Side-chain replacements in a minibinder for the ATP-dependent Clp protease proteolytic subunit

The target was the ATP-dependent Clp protease proteolytic subunit.

Target sequence: MKSMMEPQGLGLVPMVVEQSGRGERAYDIYSRLLKERIVFLVGPVTDESANLVVAQMLFLESENPDKDIHFYINSPGGSITAGMSIYDTMNFIKPDVSTLCIGQAASMGAFLLAAGTHGKRFALENSRVMIHQPLLYGGGLSGQVTDIEIHARELVKVKAKMNELLAKHSGQTLERVQSDTERDNFMSAEEARAYGMIDKVLSSRRDVTA

Starting minibinder: PELTEEEEAALAKFLILHRILQETKRAGNSRRNRPFMAFVRFVMRGYQAMLPPEVQREYEPYLQ

Co-folded model of the target and the binder:
Amino acid sequence: MKSMMEPQGLGLVPMVVEQSGRGERAYDIYSRLLKERIVFLVGPVTDESANLVVAQMLFLESENPDKDIHFYINSPGGSITAGMSIYDTMNFIKPDVSTLCIGQAASMGAFLLAAGTHGKRFALENSRVMIHQPLLYGGGLSGQVTDIEIHARELVKVKAKMNELLAKHSGQTLERVQSDTERDNFMSAEEARAYGMIDKVLSSRRDVTA
Amino acid sequence: PELTEEEEAALAKFLILHRILQETKRAGNSRRNRPFMAFVRFVMRGYQAMLPPEVQREYEPYLQ
């Protein structure tokens, strides 16, 4: 017994083979999981990752508007505008969107986790959830005082809106969310459940009543 | 023609996908993104088919 053949996706994504009565079909693993109505957000929230998620959710609605979509999240967050496109899509489409935190859900990732259909928001036992206020990217503001003021006012509006929505989805008061997001607020899966970010902590598949 | 609420929602979803298609084209990785763009167009046709025929024809150029 000498060498093992490594799977050869184009170096990026493993392929899987599905047996059926009509023979074999080869899929990349994400396409195969999409057939099970599973959509992933893995890594930063960017325009590209958000577009992929949105397109997949719209596809799943077009396939069956009455079956749940399963949105798996392992993300440190990222762009608020990109994340809001996912959020708005989750609320615009007819299927319920169940969310599951695997590894981490931070910042915009935590927001999207809590935005899942109430009663269908989960986290694996050893995952973590982090909330905080919107951050300024790029190392600060520069320019004329008027330009700095314009950007600062926009950040305040964004902060207020994000806190309002988080309060809505967690069931916490706006005042508590405002206080709890002033600094990075890290939560275990169980702490996130108690706060209202998720509905149930999962340690095995048997915990998801089928 | 005046669209129903369902048809308006379908058109809105078609237009969301159109924006995604255009943003993906502008990213400049056409060979890498070709399968994804084909997938987006496929979903766009699904929502297009829910619209009245004259509206389907009006929006056909958007699939480019």

All structures were modelled, and whether a replacement strengthened, weakened or preserved binding was decided by computation, not by measurement.

Step 1 made the replacement K13F in the binder's first helix, and the variant ranked far worse than the starting design. The lysine had lain against the target's L58, E61 and F92 and formed a salt bridge with E61. With phenylalanine, the complex could not be modelled reliably. A rigid, uncharged ring probably could not stand in for a flexible chain with a positive tip.

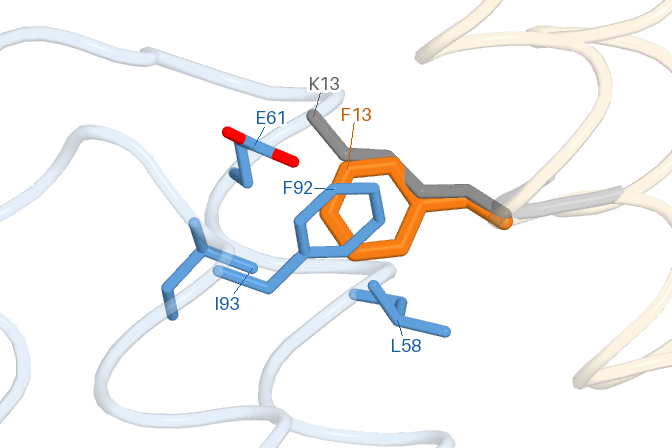
K13F overlaid on the earlier pose near target L58, E61 and F92, with the old side chain gray, the new one orange and target residues blue. Only one of the repeated predictions is pictured each time, with dashes for its possible hydrogen bonds; the discussion ignores those that don't recur across predictions.

In step 2, F36K in the binder's second helix underperformed by a wide margin in silico. The phenylalanine had rested on the target's L52 and A55. Lysine gave up those contacts and formed a salt bridge with target E48, which apparently did not compensate for the lost nonpolar packing.

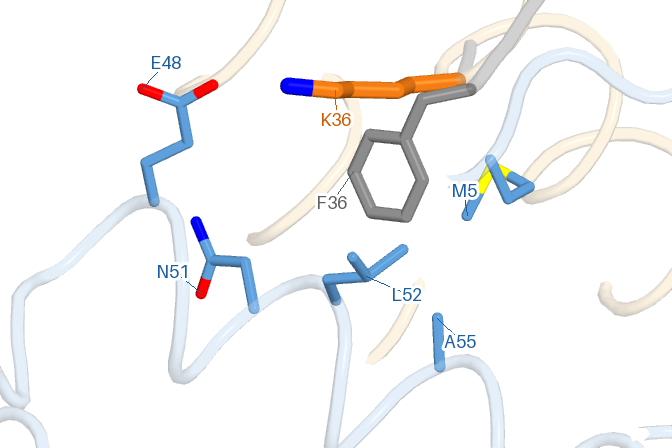
F36K with target E48, L52 and A55.

Step 3, I16W in the first helix, was far inferior by the score. Isoleucine had fitted against the target's L58 and F92, whereas the tryptophan variant had no dependable placement on the target. Both side chains are hydrophobic, so the likely difficulty was the bulk of the indole ring.

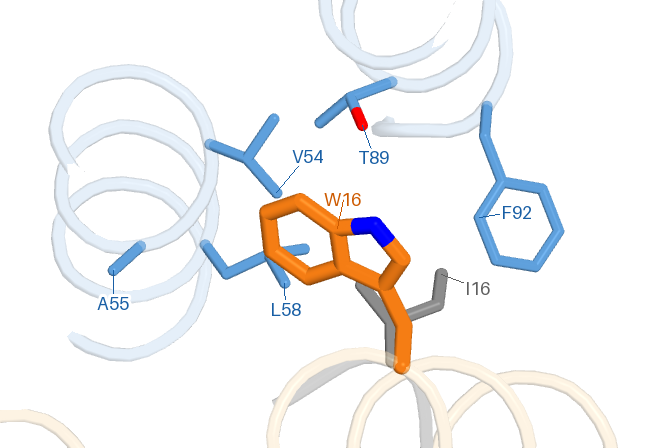
I16W overlaid on the earlier pose near target L58 and F92.

Step 4 introduced P35E in the second helix and ranked better, becoming the running best. The proline had made no lasting contact with the target. Glutamate lay against M4 in the target's N-terminal loop, and the binder's F39 gained a contact with target M5. No salt bridge appeared, so the benefit may have come from packing against this loop, or from removing a proline that constrained the helix.

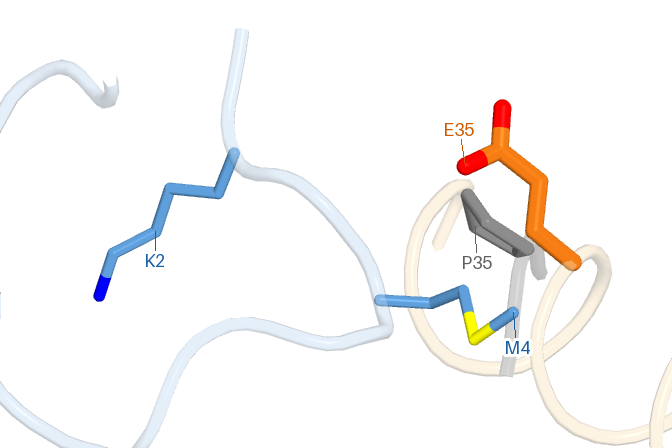
P35E with target K2 and M4.

In step 5, G46N, also in the second helix, outperformed the running best in silico and was carried forward together with E35. Glycine, having no side chain, had not engaged the target in any consistent way. Asparagine both touched the target's S62 and hydrogen-bonded to it. A polar amide suits a serine hydroxyl, and this added interaction plausibly explained the gain.

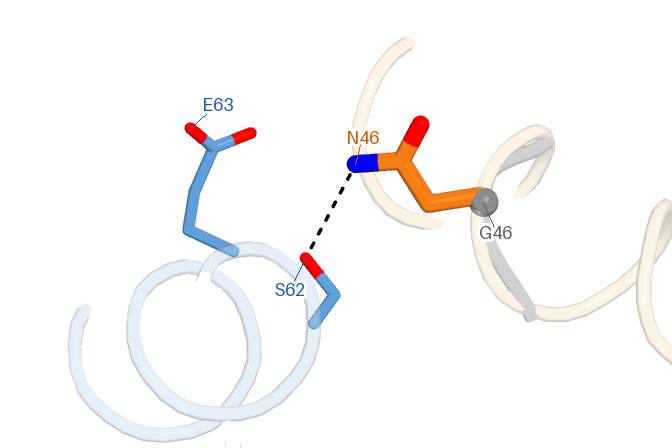
G46N with target S62 and E63.

Step 6 tried F36G, which ranked worse. In the running best, the binder's F36 covered the target's M4 as well as L52 and A55. Glycine held on to none of them, presumably leaving this nonpolar patch uncovered.

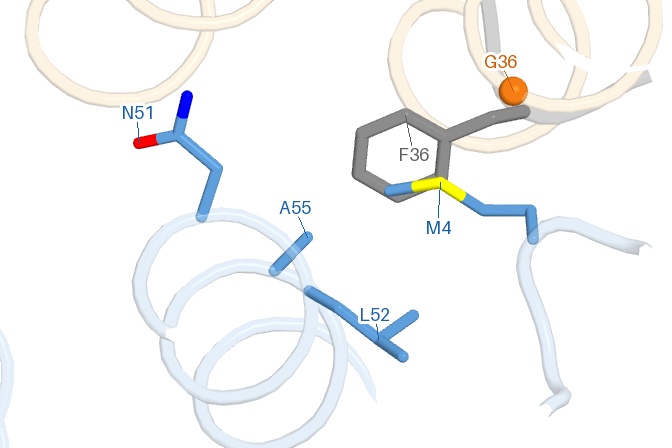
F36G with target M4, L52 and A55.

With I20K in the first helix, step 7 underperformed heavily in silico. Isoleucine had sat against the target's N51 and V54, and with lysine the prediction no longer settled on a credible complex. Burying a charge beside a valine is costly, which may be why the position did not tolerate it.

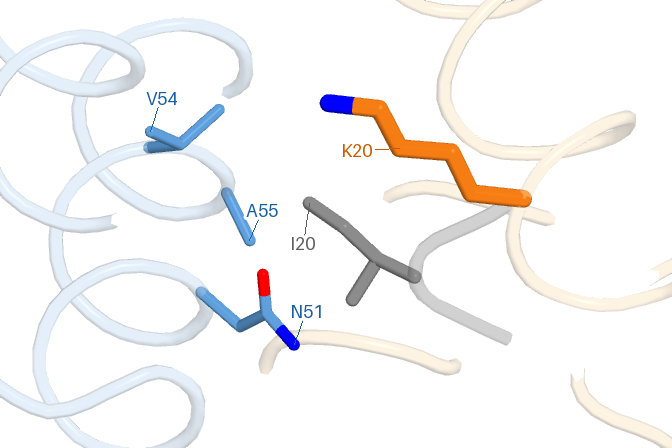
I20K overlaid on the earlier pose near target N51 and V54.

Step 8, N46R, ranked about level with the running best, and asparagine was retained. Arginine preserved the hydrogen bond and packing with the target's S62, and also reached target E63 to form a salt bridge. The extra interaction brought no clear advantage, perhaps because charges near solvent gain little by pairing. What the two side chains shared was their hold on S62.

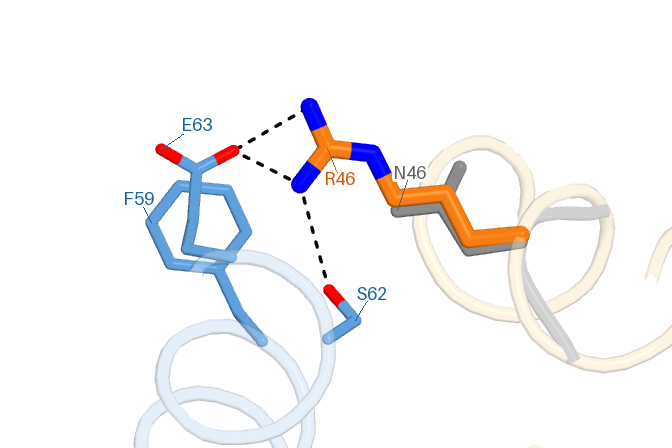
N46R with target S62 and E63.

In step 9, F42I in the second helix left the score essentially unchanged and was not adopted. The phenylalanine had leaned on the target's F59, while isoleucine made no persistent contact. Elsewhere, the binder's R32 picked up a contact with target G9. The ring may have been dispensable because the binder's F39 and V43 also covered F59.

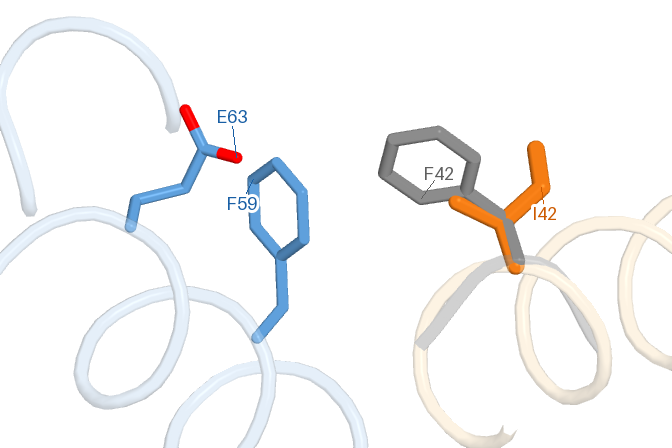
F42I with target F59 and E63.

Step 10 made the replacement I16F and ranked far worse. In the running best, isoleucine touched the target's F92, whereas phenylalanine met target V54 instead. Taken with the tryptophan result, this suggested that the site suited a compact, branched side chain and accommodated aromatic rings poorly.

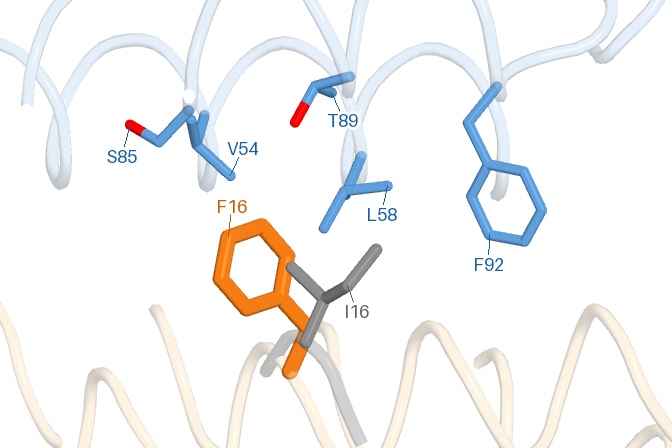
I16F with target V54 and F92.

K13I, in step 11, proved greatly inferior by the score. Isoleucine still reached the target's L58 and F92 but lost all contact with E61, including the salt bridge. The binder's A12 and I16 also came away from F92, although its Y47 gained a hydrogen bond to the backbone of target S62. Both hydrophobic replacements of K13 had thus fared badly, suggesting that the lysine's charge and reach helped to seat the first helix.

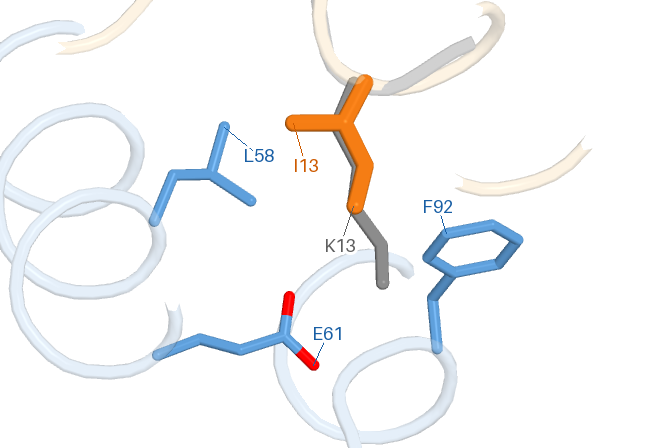
K13I with target L58, E61 and F92.

In step 12, F36L underperformed in silico. Where the phenylalanine had pressed against the target's M4, L52 and A55, leucine only grazed M4 and L52. Being nonpolar was apparently not enough, and the smaller side chain probably left the space underfilled.

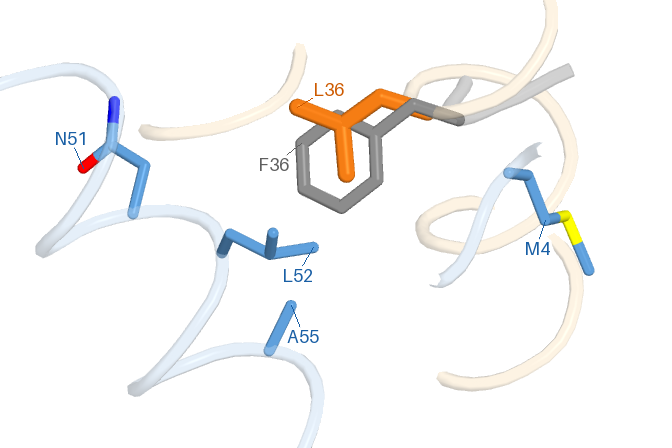
F36L with target M4, L52 and A55.

Step 13, V40T in the second helix, ranked much the same as the running best, so valine stayed. It had only brushed the target's A55, and the similarly shaped but more polar threonine made no stable contact. There was probably little to lose at this position.

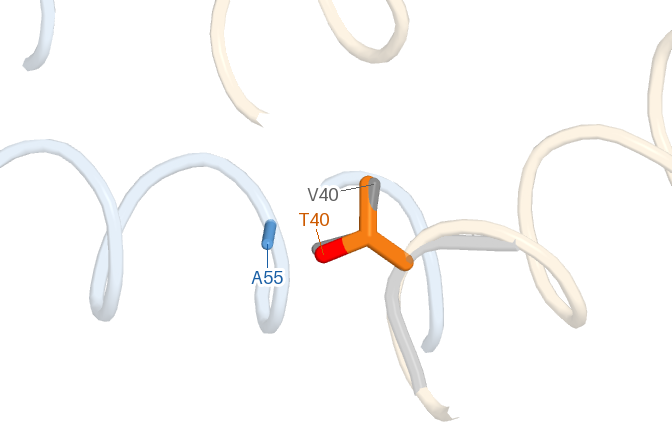
V40T with target A55.

F36Y, in step 14, was inferior by the score. Tyrosine kept the contact with the target's L52 and hydrogen-bonded to the backbone of N51 and L52, but lost the packing on M4 and A55. Accommodating the hydroxyl may have shifted the ring. As with the other replacements of F36, coverage of the nonpolar patch shrank, and new polar bonds did not appear to repay that loss.

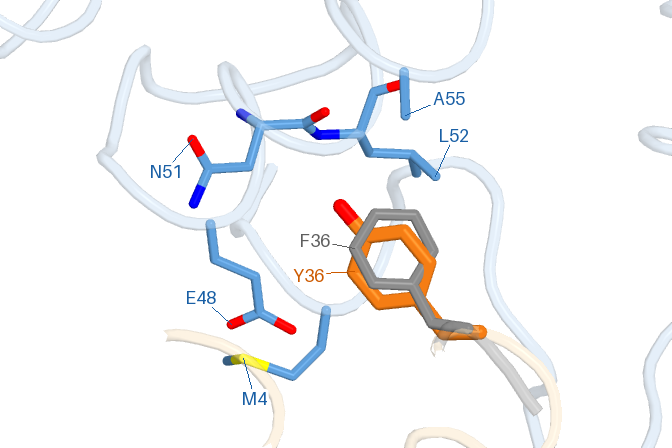
F36Y with target M4, N51, L52 and A55.

Step 15 introduced A9S in the first helix, made no appreciable difference in silico and was not kept. Alanine and serine each made only glancing contact with the target's F92, consistent with a peripheral position where either small residue would serve.

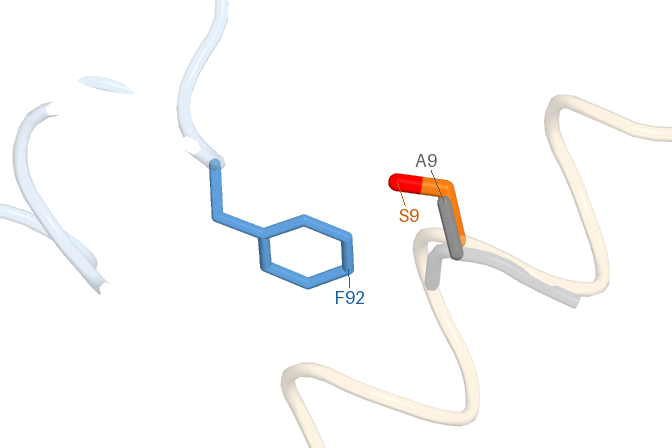
A9S with target F92.

The best design overall carried P35E and G46N. It ranked far better than the starting design, and its interface was predicted with confidence.

Final minibinder: PELTEEEEAALAKFLILHRILQETKRAGNSRRNREFMAFVRFVMRNYQAMLPPEVQREYEPYLQ

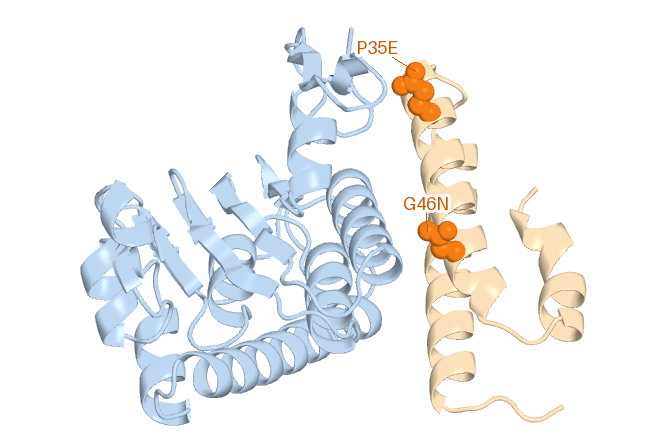
The whole final complex, with the target pale blue, the binder pale orange and the side chains changed from the start, E35 and N46, as orange spheres.

For this target, the predictions favored close nonpolar packing bordered by well-placed polar groups. On the binder's first helix, they favored lysine at position 13, spanning target L58 and F92 and pairing with E61, and isoleucine at 16 and 20, facing target F92 and N51/V54 respectively. On the second helix, they favored phenylalanine at 36 over target M4, L52 and A55, glutamate rather than proline at 35 beside the target's N-terminal loop, and asparagine or arginine at 46 to hydrogen-bond with target S62.

The binder's A12, L17, F39 and V43 supplied further modelled packing, and its E23, R32 and Y47 supplied hydrogen bonds, but none of these was varied. Binder positions 9, 40 and 42 tolerated the replacements tried. The predictions argued against hydrophobic replacements at 13, aromatic rings at 16, a positive charge at 20, and smaller or more polar side chains at 36, even when those offered a new salt bridge or hydrogen bond.